Editing a nanobody against ribosomal protein S24e

The starting design is a 114-residue nanobody modelled against one face of 30S ribosomal protein S24e, where it spans a helix, the loop after it and the end of the chain. All structures here are computed, and whether an edit raises or lowers binding is a prediction that no experiment has checked.

Target sequence: MDETILTLHPQGKKGVRIDRSKYDAMKNTLLQTLATRPLTHDELTNAVVKALKGKFQGSIRWYMEATKLDLEARKVIERVPGEAHDVYRVKKG

Starting nanobody: QVQLVESGGGLVQAEGSLRLSCLVSGDTSNTALMGWYRQAPGKQREFVARIYSTGSTDYADSVRGRFTISKDNSKKTLYLQMGSLQPEDTAVYYCRLLSISDYWGQGTQVTVSS

Backbone model:
């Protein structure tokens, strides 16, 4: 397993290289949070911050955005179609 | 590690019903997204239904109104009640549990005859 990962972006923009351990912690947190229900971006952010406060070294919001974009690009999570606001869920396919 | 074992498949006539069960064994997290997928011969595996840890459900359009997903946490069992079955529902049905890891069962065959 590599010590770092280069994240993807759903629009093909330049990704960022982050520690694998921080990526994994954030990915697990995002997926556990979205296992409860689909969430708006604000709801997801609040839940992830609450879950990782005091347990995560670095900016929780920054790593969350980088990891969330990567999971969207990899088709692990998706935005719910037809919603006026950004609502996220684990991809159905 | 988690193991998923499906049961309840079989041969049924069109318009009939079946209930699939998926027994979950091993260590699971308190938060898990569980669901059913199916794969017909020569086709890609497709989503059928899922149930969130909160009890909310999603269904594929092709089964909405005919299939009902449910779970019994005390029995560690996920169910799929399938009604108004059509030949197009013929497939191997797979149980899925997504938590920290993504787990799949071995599948159970459902065959719907005309």
């Amino acid at each position: 397993m590599d010590e770092t990962i280069l994240t993807l972006h759903p629009q093909g923009k330049k990704g960022v290289r982050i520690d694998r351990s921080k990526y994994d912690a954030m990915k697990n947190t995002l997926l556990q949070t979205l296992a409860t229900r689909p969430l708006t971006h604000d709801e997801l952010t609040n839940a992830v911050v609450k879950a990782l406060k005091g347990k995560f070294q670095g900016s929780i919001r920054w790593y969350m955005e980088a990891t969330k974009l990567d999971l969207e690009a990899r088709k692990v999570i998706e935005r719910v179609p037809g919603e006026a606001h950004d609502v996220y869920r684990v991809k159905k396919g | 590690q988690v193991q998923l074992v499906e049961s309840g498949g079989g041969l049924v006539q069109a318009e009939g019903s079946l209930r699939l069960s998926c027994l979950v064994s091993g260590d699971t997290s308190n938060t898990a997204l569980m669901g059913w997928y199916r794969q017909a011969p020569g086709k890609q595996r497709e989503f059928v239904a899922r149930i969130y840890s909160t009890g909310s459900t999603d269904y594929a359009d092709s089964v909405r109104g005919r299939f009902t997903i449910s779970k019994d946490n005390s029995k560690k069992t996920l169910y799929l009640q399938m009604g108004s079955l059509q030949p197009e529902d013929t497939a191997v049905y797979y149980c899925r549990l997504l938590s920290i890891s993504d787990y799949w069962g071995q599948g159970t065959q459902v065959t719907v005859s005309s």

Residues are numbered sequentially along each chain, with no antibody numbering scheme. The binder's CDR2 loop lies along target A35 to P38, where the helix ends. L33 in CDR1 and L98 in CDR3 rest on V90 in a target strand, while framework residues Y37 and F47 meet target K92. Each trial makes one edit to the template, the best design so far, which at first is the starting design.

1. What does Y52Q do in CDR2? It is predicted to diminish binding greatly. The binder's tyrosine lies against target A35, T36, R37 and P38, and with glutamine the complex cannot be placed reliably. A flexible amide probably cannot replace the broad, flat surface that the ring offers this turn of the chain.

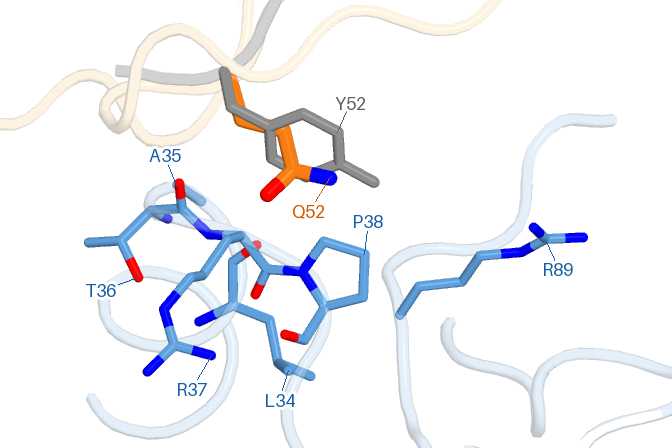
Y52Q overlaid on the template's pose near target A35 to P38, with the old side chain in gray, the new one in orange and target residues in blue. Throughout, dashed lines are the polar contacts of just the one model drawn; the discussion ignores those that don't recur across predictions.

2. How does I100E fare in CDR3? The result is a large predicted loss. The isoleucine only grazes N28 and Q32 on the target helix, and the glutamate variant has no dependable pose. Placing a charge against uncharged residues may be costly, but such faint contacts do not explain the size of the effect.

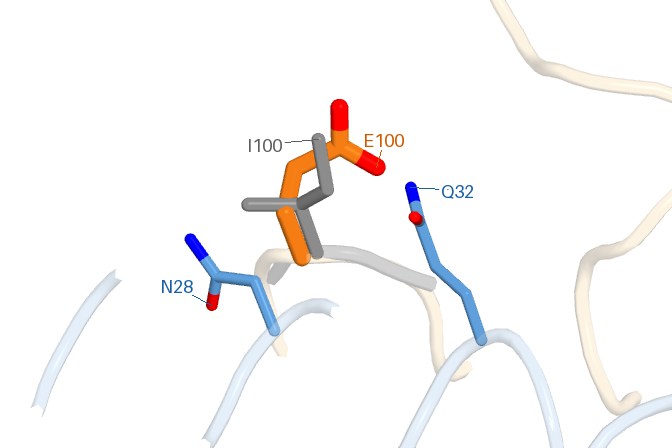
I100E overlaid on the template's pose beside target N28 and Q32.

3. Can leucine stand in for tyrosine, with Y52L? Predicted binding is sharply reduced. The ring's fit against target A35 to P38 gives way to an uncertain pose. Leucine is hydrophobic but shorter and branched, so nonpolar character alone seems insufficient here.

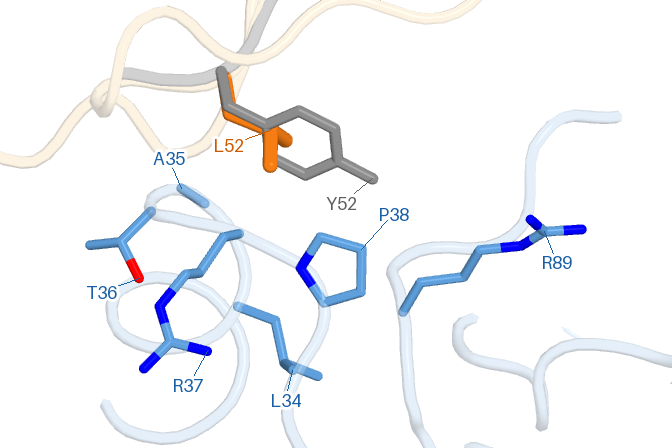
Y52L overlaid on the template's pose near target A35, T36, R37 and P38.

4. What about a long, charged side chain, with Y52R? This edit is predicted to diminish binding severely, and the model settles on no clear arrangement. Arginine would bring positive charge near target R37, but since two neutral replacements also fare badly, the missing ring is the simpler explanation.

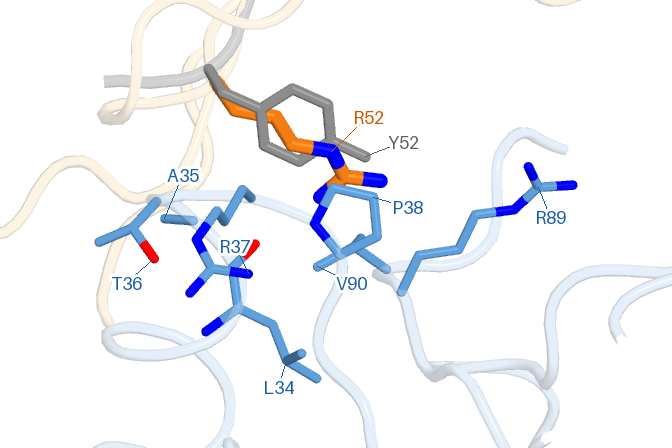
Y52R overlaid on the template's pose near target A35 to P38 and R89.

5. What follows from L33S in CDR1? A large predicted loss follows. The binder's leucine touches both A35 on the target helix and V90 on the strand, whereas the serine variant's position is uncertain. A small polar group presumably leaves this nonpolar patch poorly covered.

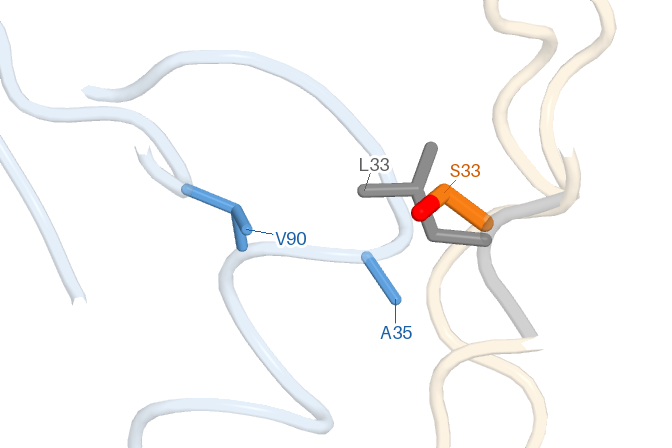
L33S overlaid on the template's pose beside target A35 and V90.

6. How does the design respond to T31N, also in CDR1? The edit is predicted to boost binding. Threonine only brushes target Q32, A35 and T36. Asparagine makes two hydrogen bonds with Q32, one from its own backbone and one from its side chain to the target's backbone. Its amide probably has the reach and geometry to fasten CDR1 to the helix. T31N joins the template.

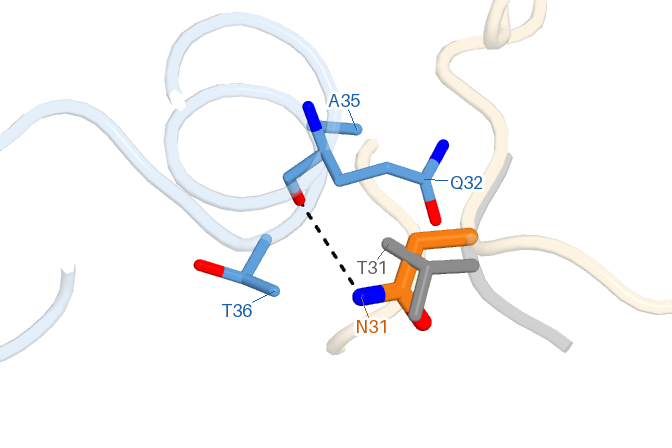
T31N with target Q32, A35 and T36.

7. What happens when R50D reverses a charge in CDR2? The outcome is a predicted gain. The arginine hydrogen-bonds to the backbone of target V90 and K91 and leans on K92, but it also sits near the like charge of R89. Aspartate gives up those contacts for a salt bridge with K92. Binder Y37 also gains packing against target K92 and G93, and a hydrogen bond to the G93 backbone. An acid appears to suit this basic stretch better, and R50D is carried forward alongside T31N.

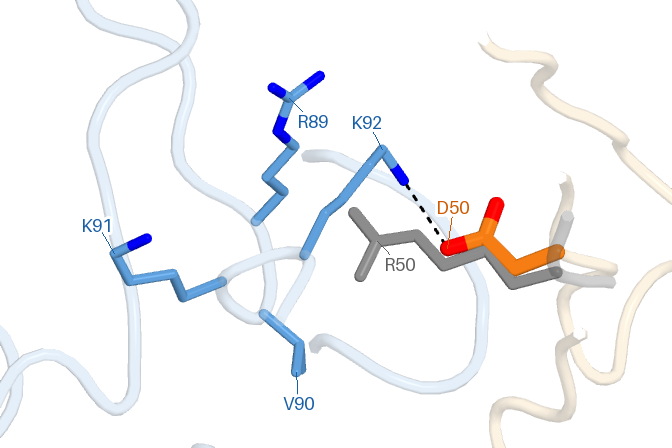
R50D with target R89, V90, K91 and K92.

8. What does a larger side chain do in CDR3, with L98Y? Predicted binding drops steeply. Tyrosine keeps leucine's contact with target V90 and reaches target L31 too, while binder N31 gains contact with T36 and binder I100 with Q32. However, N31 loses both hydrogen bonds to target Q32, and binder N30 loses its packing there. The ring may shift the binder enough to unseat CDR1, at a cost the new contacts do not repay.

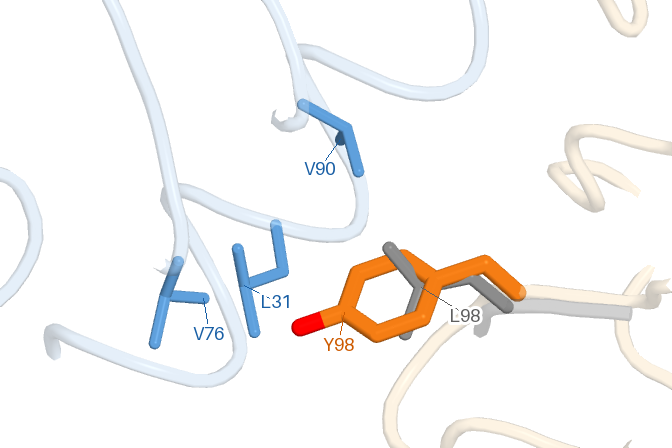
L98Y with target L31, V76 and V90.

9. How does an aromatic ring fare in CDR1, with N31Y? It brings a large predicted loss. Tyrosine rests against target Q32 but makes neither of asparagine's hydrogen bonds, and binder N30 slips off Q32 as well. This spot seems to need a well-placed polar group more than extra surface.

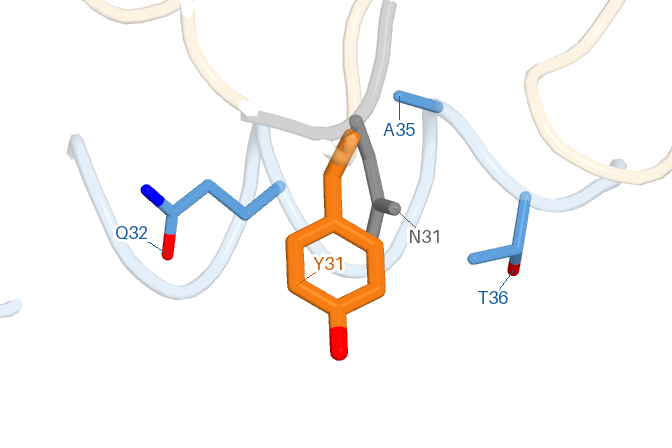
N31Y with target Q32, A35 and T36.

10. What comes of putting asparagine into CDR2, with Y52N? The edit is predicted to diminish binding drastically. Tyrosine still spans target A35 to P38 in the template, and no trustworthy pose emerges without it. The short amide is probably too small to cover that surface.

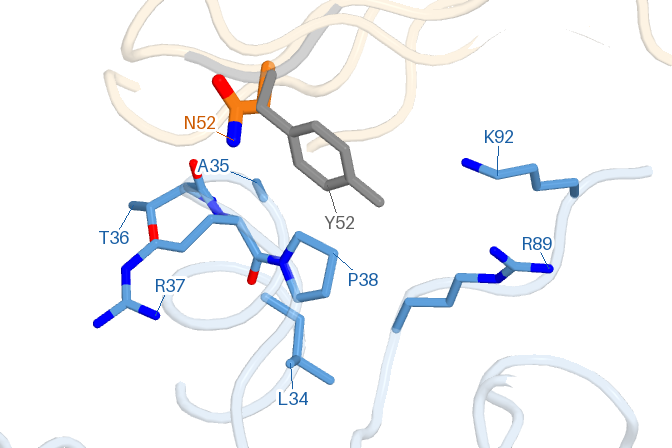
Y52N overlaid on the template's pose near target A35 to P38.

11. And a nonpolar residue of similar size to asparagine, with N31I? Predicted binding is greatly reduced, and the pose is in doubt. Isoleucine's side chain cannot make asparagine's hydrogen bond to the backbone of target Q32. Together with threonine and tyrosine, it suggests that this position depends on the amide and its placement.

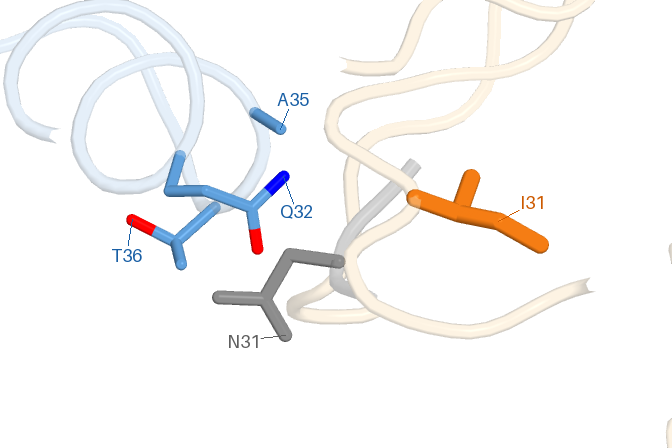
N31I overlaid on the template's pose beside target Q32, A35 and T36.

12. Does N30D, one position earlier in CDR1, make a difference? Predicted binding is essentially unchanged. Aspartate has nearly the shape of asparagine and sits against target Q32 just as asparagine does. The added charge appears neither to help nor to hinder, and the template keeps N30.

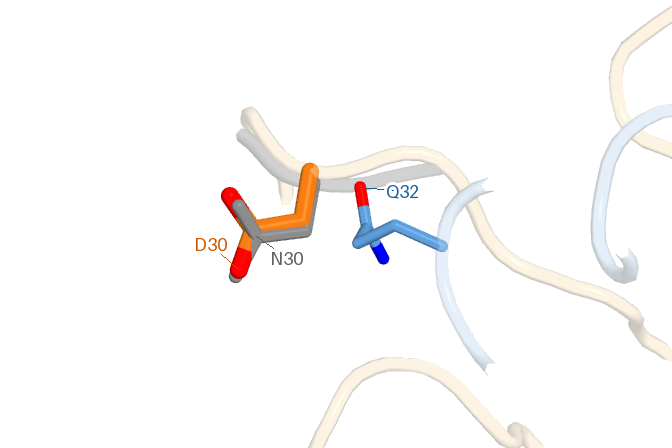
N30D with target Q32.

13. What is the effect of S99L in CDR3? It is predicted to diminish binding. Serine and leucine both make only glancing contact with target L31 and Q32, so the extra bulk adds little. Meanwhile binder N30 loses its packing on Q32 and binder N31 loses both hydrogen bonds. The larger side chain may act indirectly, by nudging CDR1 out of place.

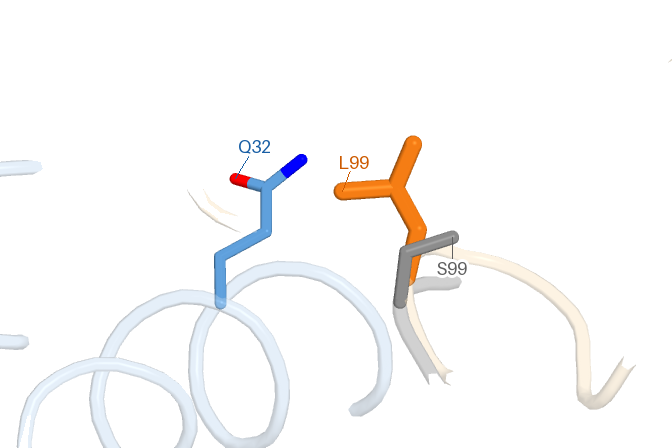
S99L with target Q32.

14. How does T54Q play out in CDR2? The result is a predicted loss. Threonine sits against target T36 and hydrogen-bonds to its backbone. Glutamine has a backbone-to-backbone bond with T36 and reaches on to target R37, adding a hydrogen bond and packing. Binder N31 gains contact with T36 but loses its bond to the Q32 backbone. The snug fit of threonine, with CDR1 undisturbed, seems worth more than the longer reach.

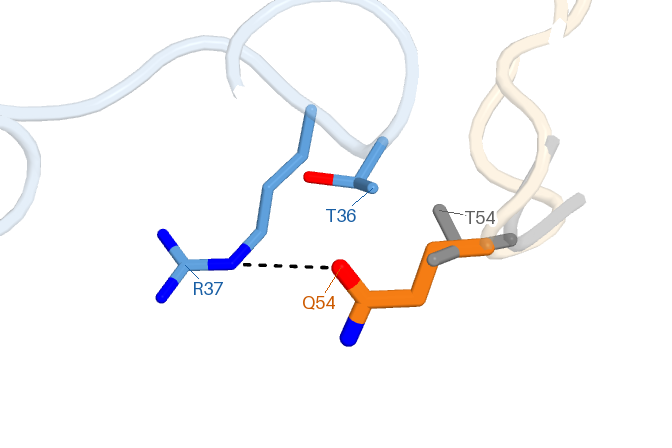
T54Q with target T36 and R37.

15. What does S53F do next door? Predicted binding falls markedly. The binder's serine holds target A35 twice, through a backbone-to-backbone hydrogen bond and through its hydroxyl, which bonds to the A35 backbone. Phenylalanine keeps only the first. Backbone carbonyls at the end of a helix often lack partners, which may be why a small hydrogen-bond donor suits this spot.

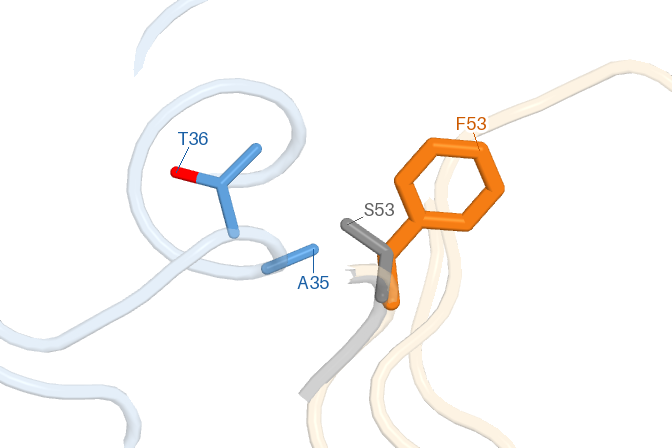
S53F with target A35 and T36.

16. Is the answer different for S53I? This too is a large predicted loss. Isoleucine keeps the backbone pairing and adds packing against target A35 and T36, but the hydroxyl's bond is gone. Binder N30 also leaves target Q32, and binder N31 loses its bond to the Q32 backbone. The missing hydroxyl is common to both edits at position 53, making it the likeliest cause.

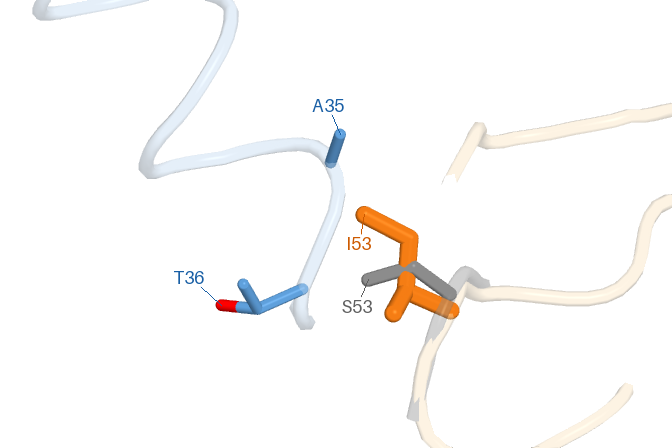
S53I with target A35 and T36.

17. What if CDR3 takes an acid, with S99E? The edit is predicted to diminish binding greatly. Serine skims target L31 and Q32, while glutamate skims only L31 and finds no charged partner. Binder N30 loses contact with Q32, as does the hydrogen bond from binder N31's backbone. Both larger residues tried here disturb CDR1, so a small side chain seems preferable, and the charge may add to the cost.

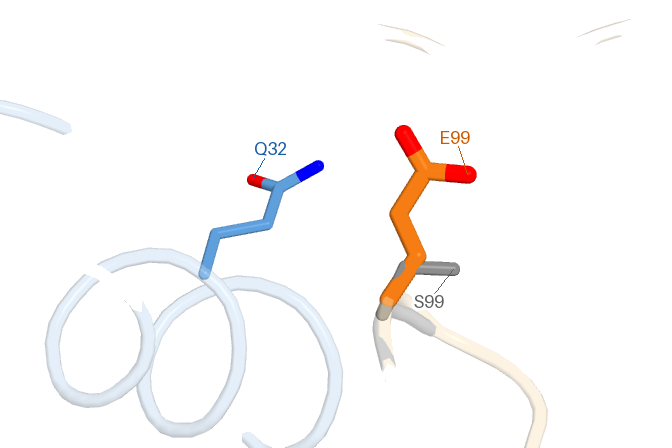
S99E with target Q32.

18. What does shortening a CDR1 side chain with N30S do? Predicted binding stays about level. Asparagine's packing against target Q32 fades to a light touch with serine, so that contact apparently contributes little. This suggests that when other edits disturb both binder N30 and N31, the hydrogen bonds of N31 are the greater loss. The template stays as it is.

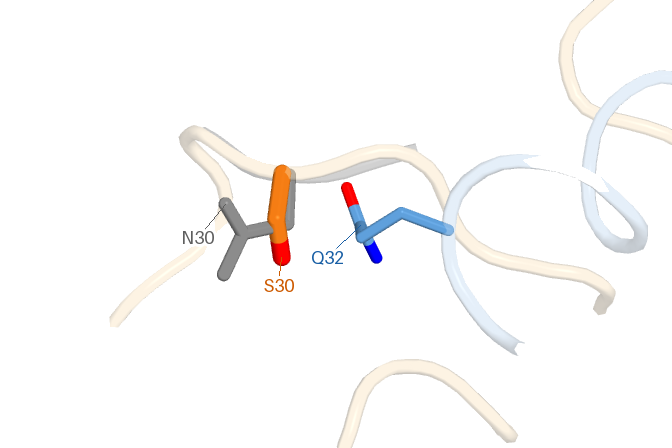
N30S with target Q32.

19. Does Y52Q behave differently now that the template carries T31N and R50D? Once more, predicted binding is sharply reduced. Tyrosine's contacts with target A35 to P38 give way to a pose that cannot be trusted. The gains elsewhere apparently do not make the ring dispensable.

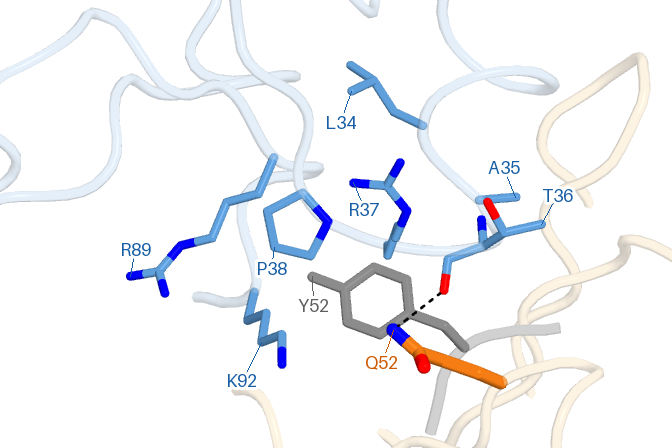
Y52Q with target A35 to P38, R89 and K92.

The best design overall is the starting nanobody with T31N and R50D. Its predicted binding is far better than at the start, and its interface is modelled with confidence. In that model, binder D58 also forms salt bridges with target R89 and K92, and binder R96 hydrogen-bonds to the backbone of target K91.

Final nanobody: QVQLVESGGGLVQAEGSLRLSCLVSGDTSNNALMGWYRQAPGKQREFVADIYSTGSTDYADSVRGRFTISKDNSKKTLYLQMGSLQPEDTAVYYCRLLSISDYWGQGTQVTVSS

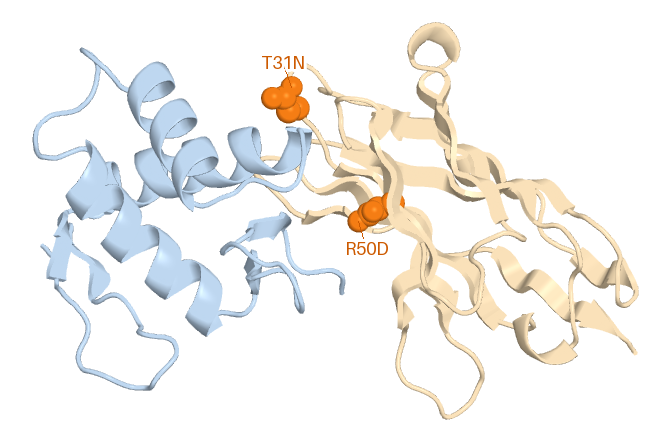
The whole final complex, with the target in pale blue, the binder in pale orange and the side chains that differ from the start as orange spheres.

What, then, does this target want from a binder? Along its helix, the predictions favor compact polar side chains that hydrogen-bond to the target's backbone: binder N31 to Q32, S53 to A35 and T54 to T36. Across target A35 to P38, they favor the flat ring of binder Y52 over every replacement tried, though no other aromatic residue was tested. Over target V90, they favor medium-sized nonpolar side chains, the leucines at binder positions 33 and 98. Near the basic R89 and K92, they favor acids, as binder D50 and D58 provide. Binder position 30 accepts asparagine, aspartate or serine about equally.

The predictions argue against arginine at binder position 50, glutamate at 99 or 100, a small polar residue at 33, and extra bulk at 53, 54, 98 or 99. They favor protecting the hydrogen bonds to the target's helix over adding contacts, since every edit that gains packing while breaking one of those bonds is a predicted loss.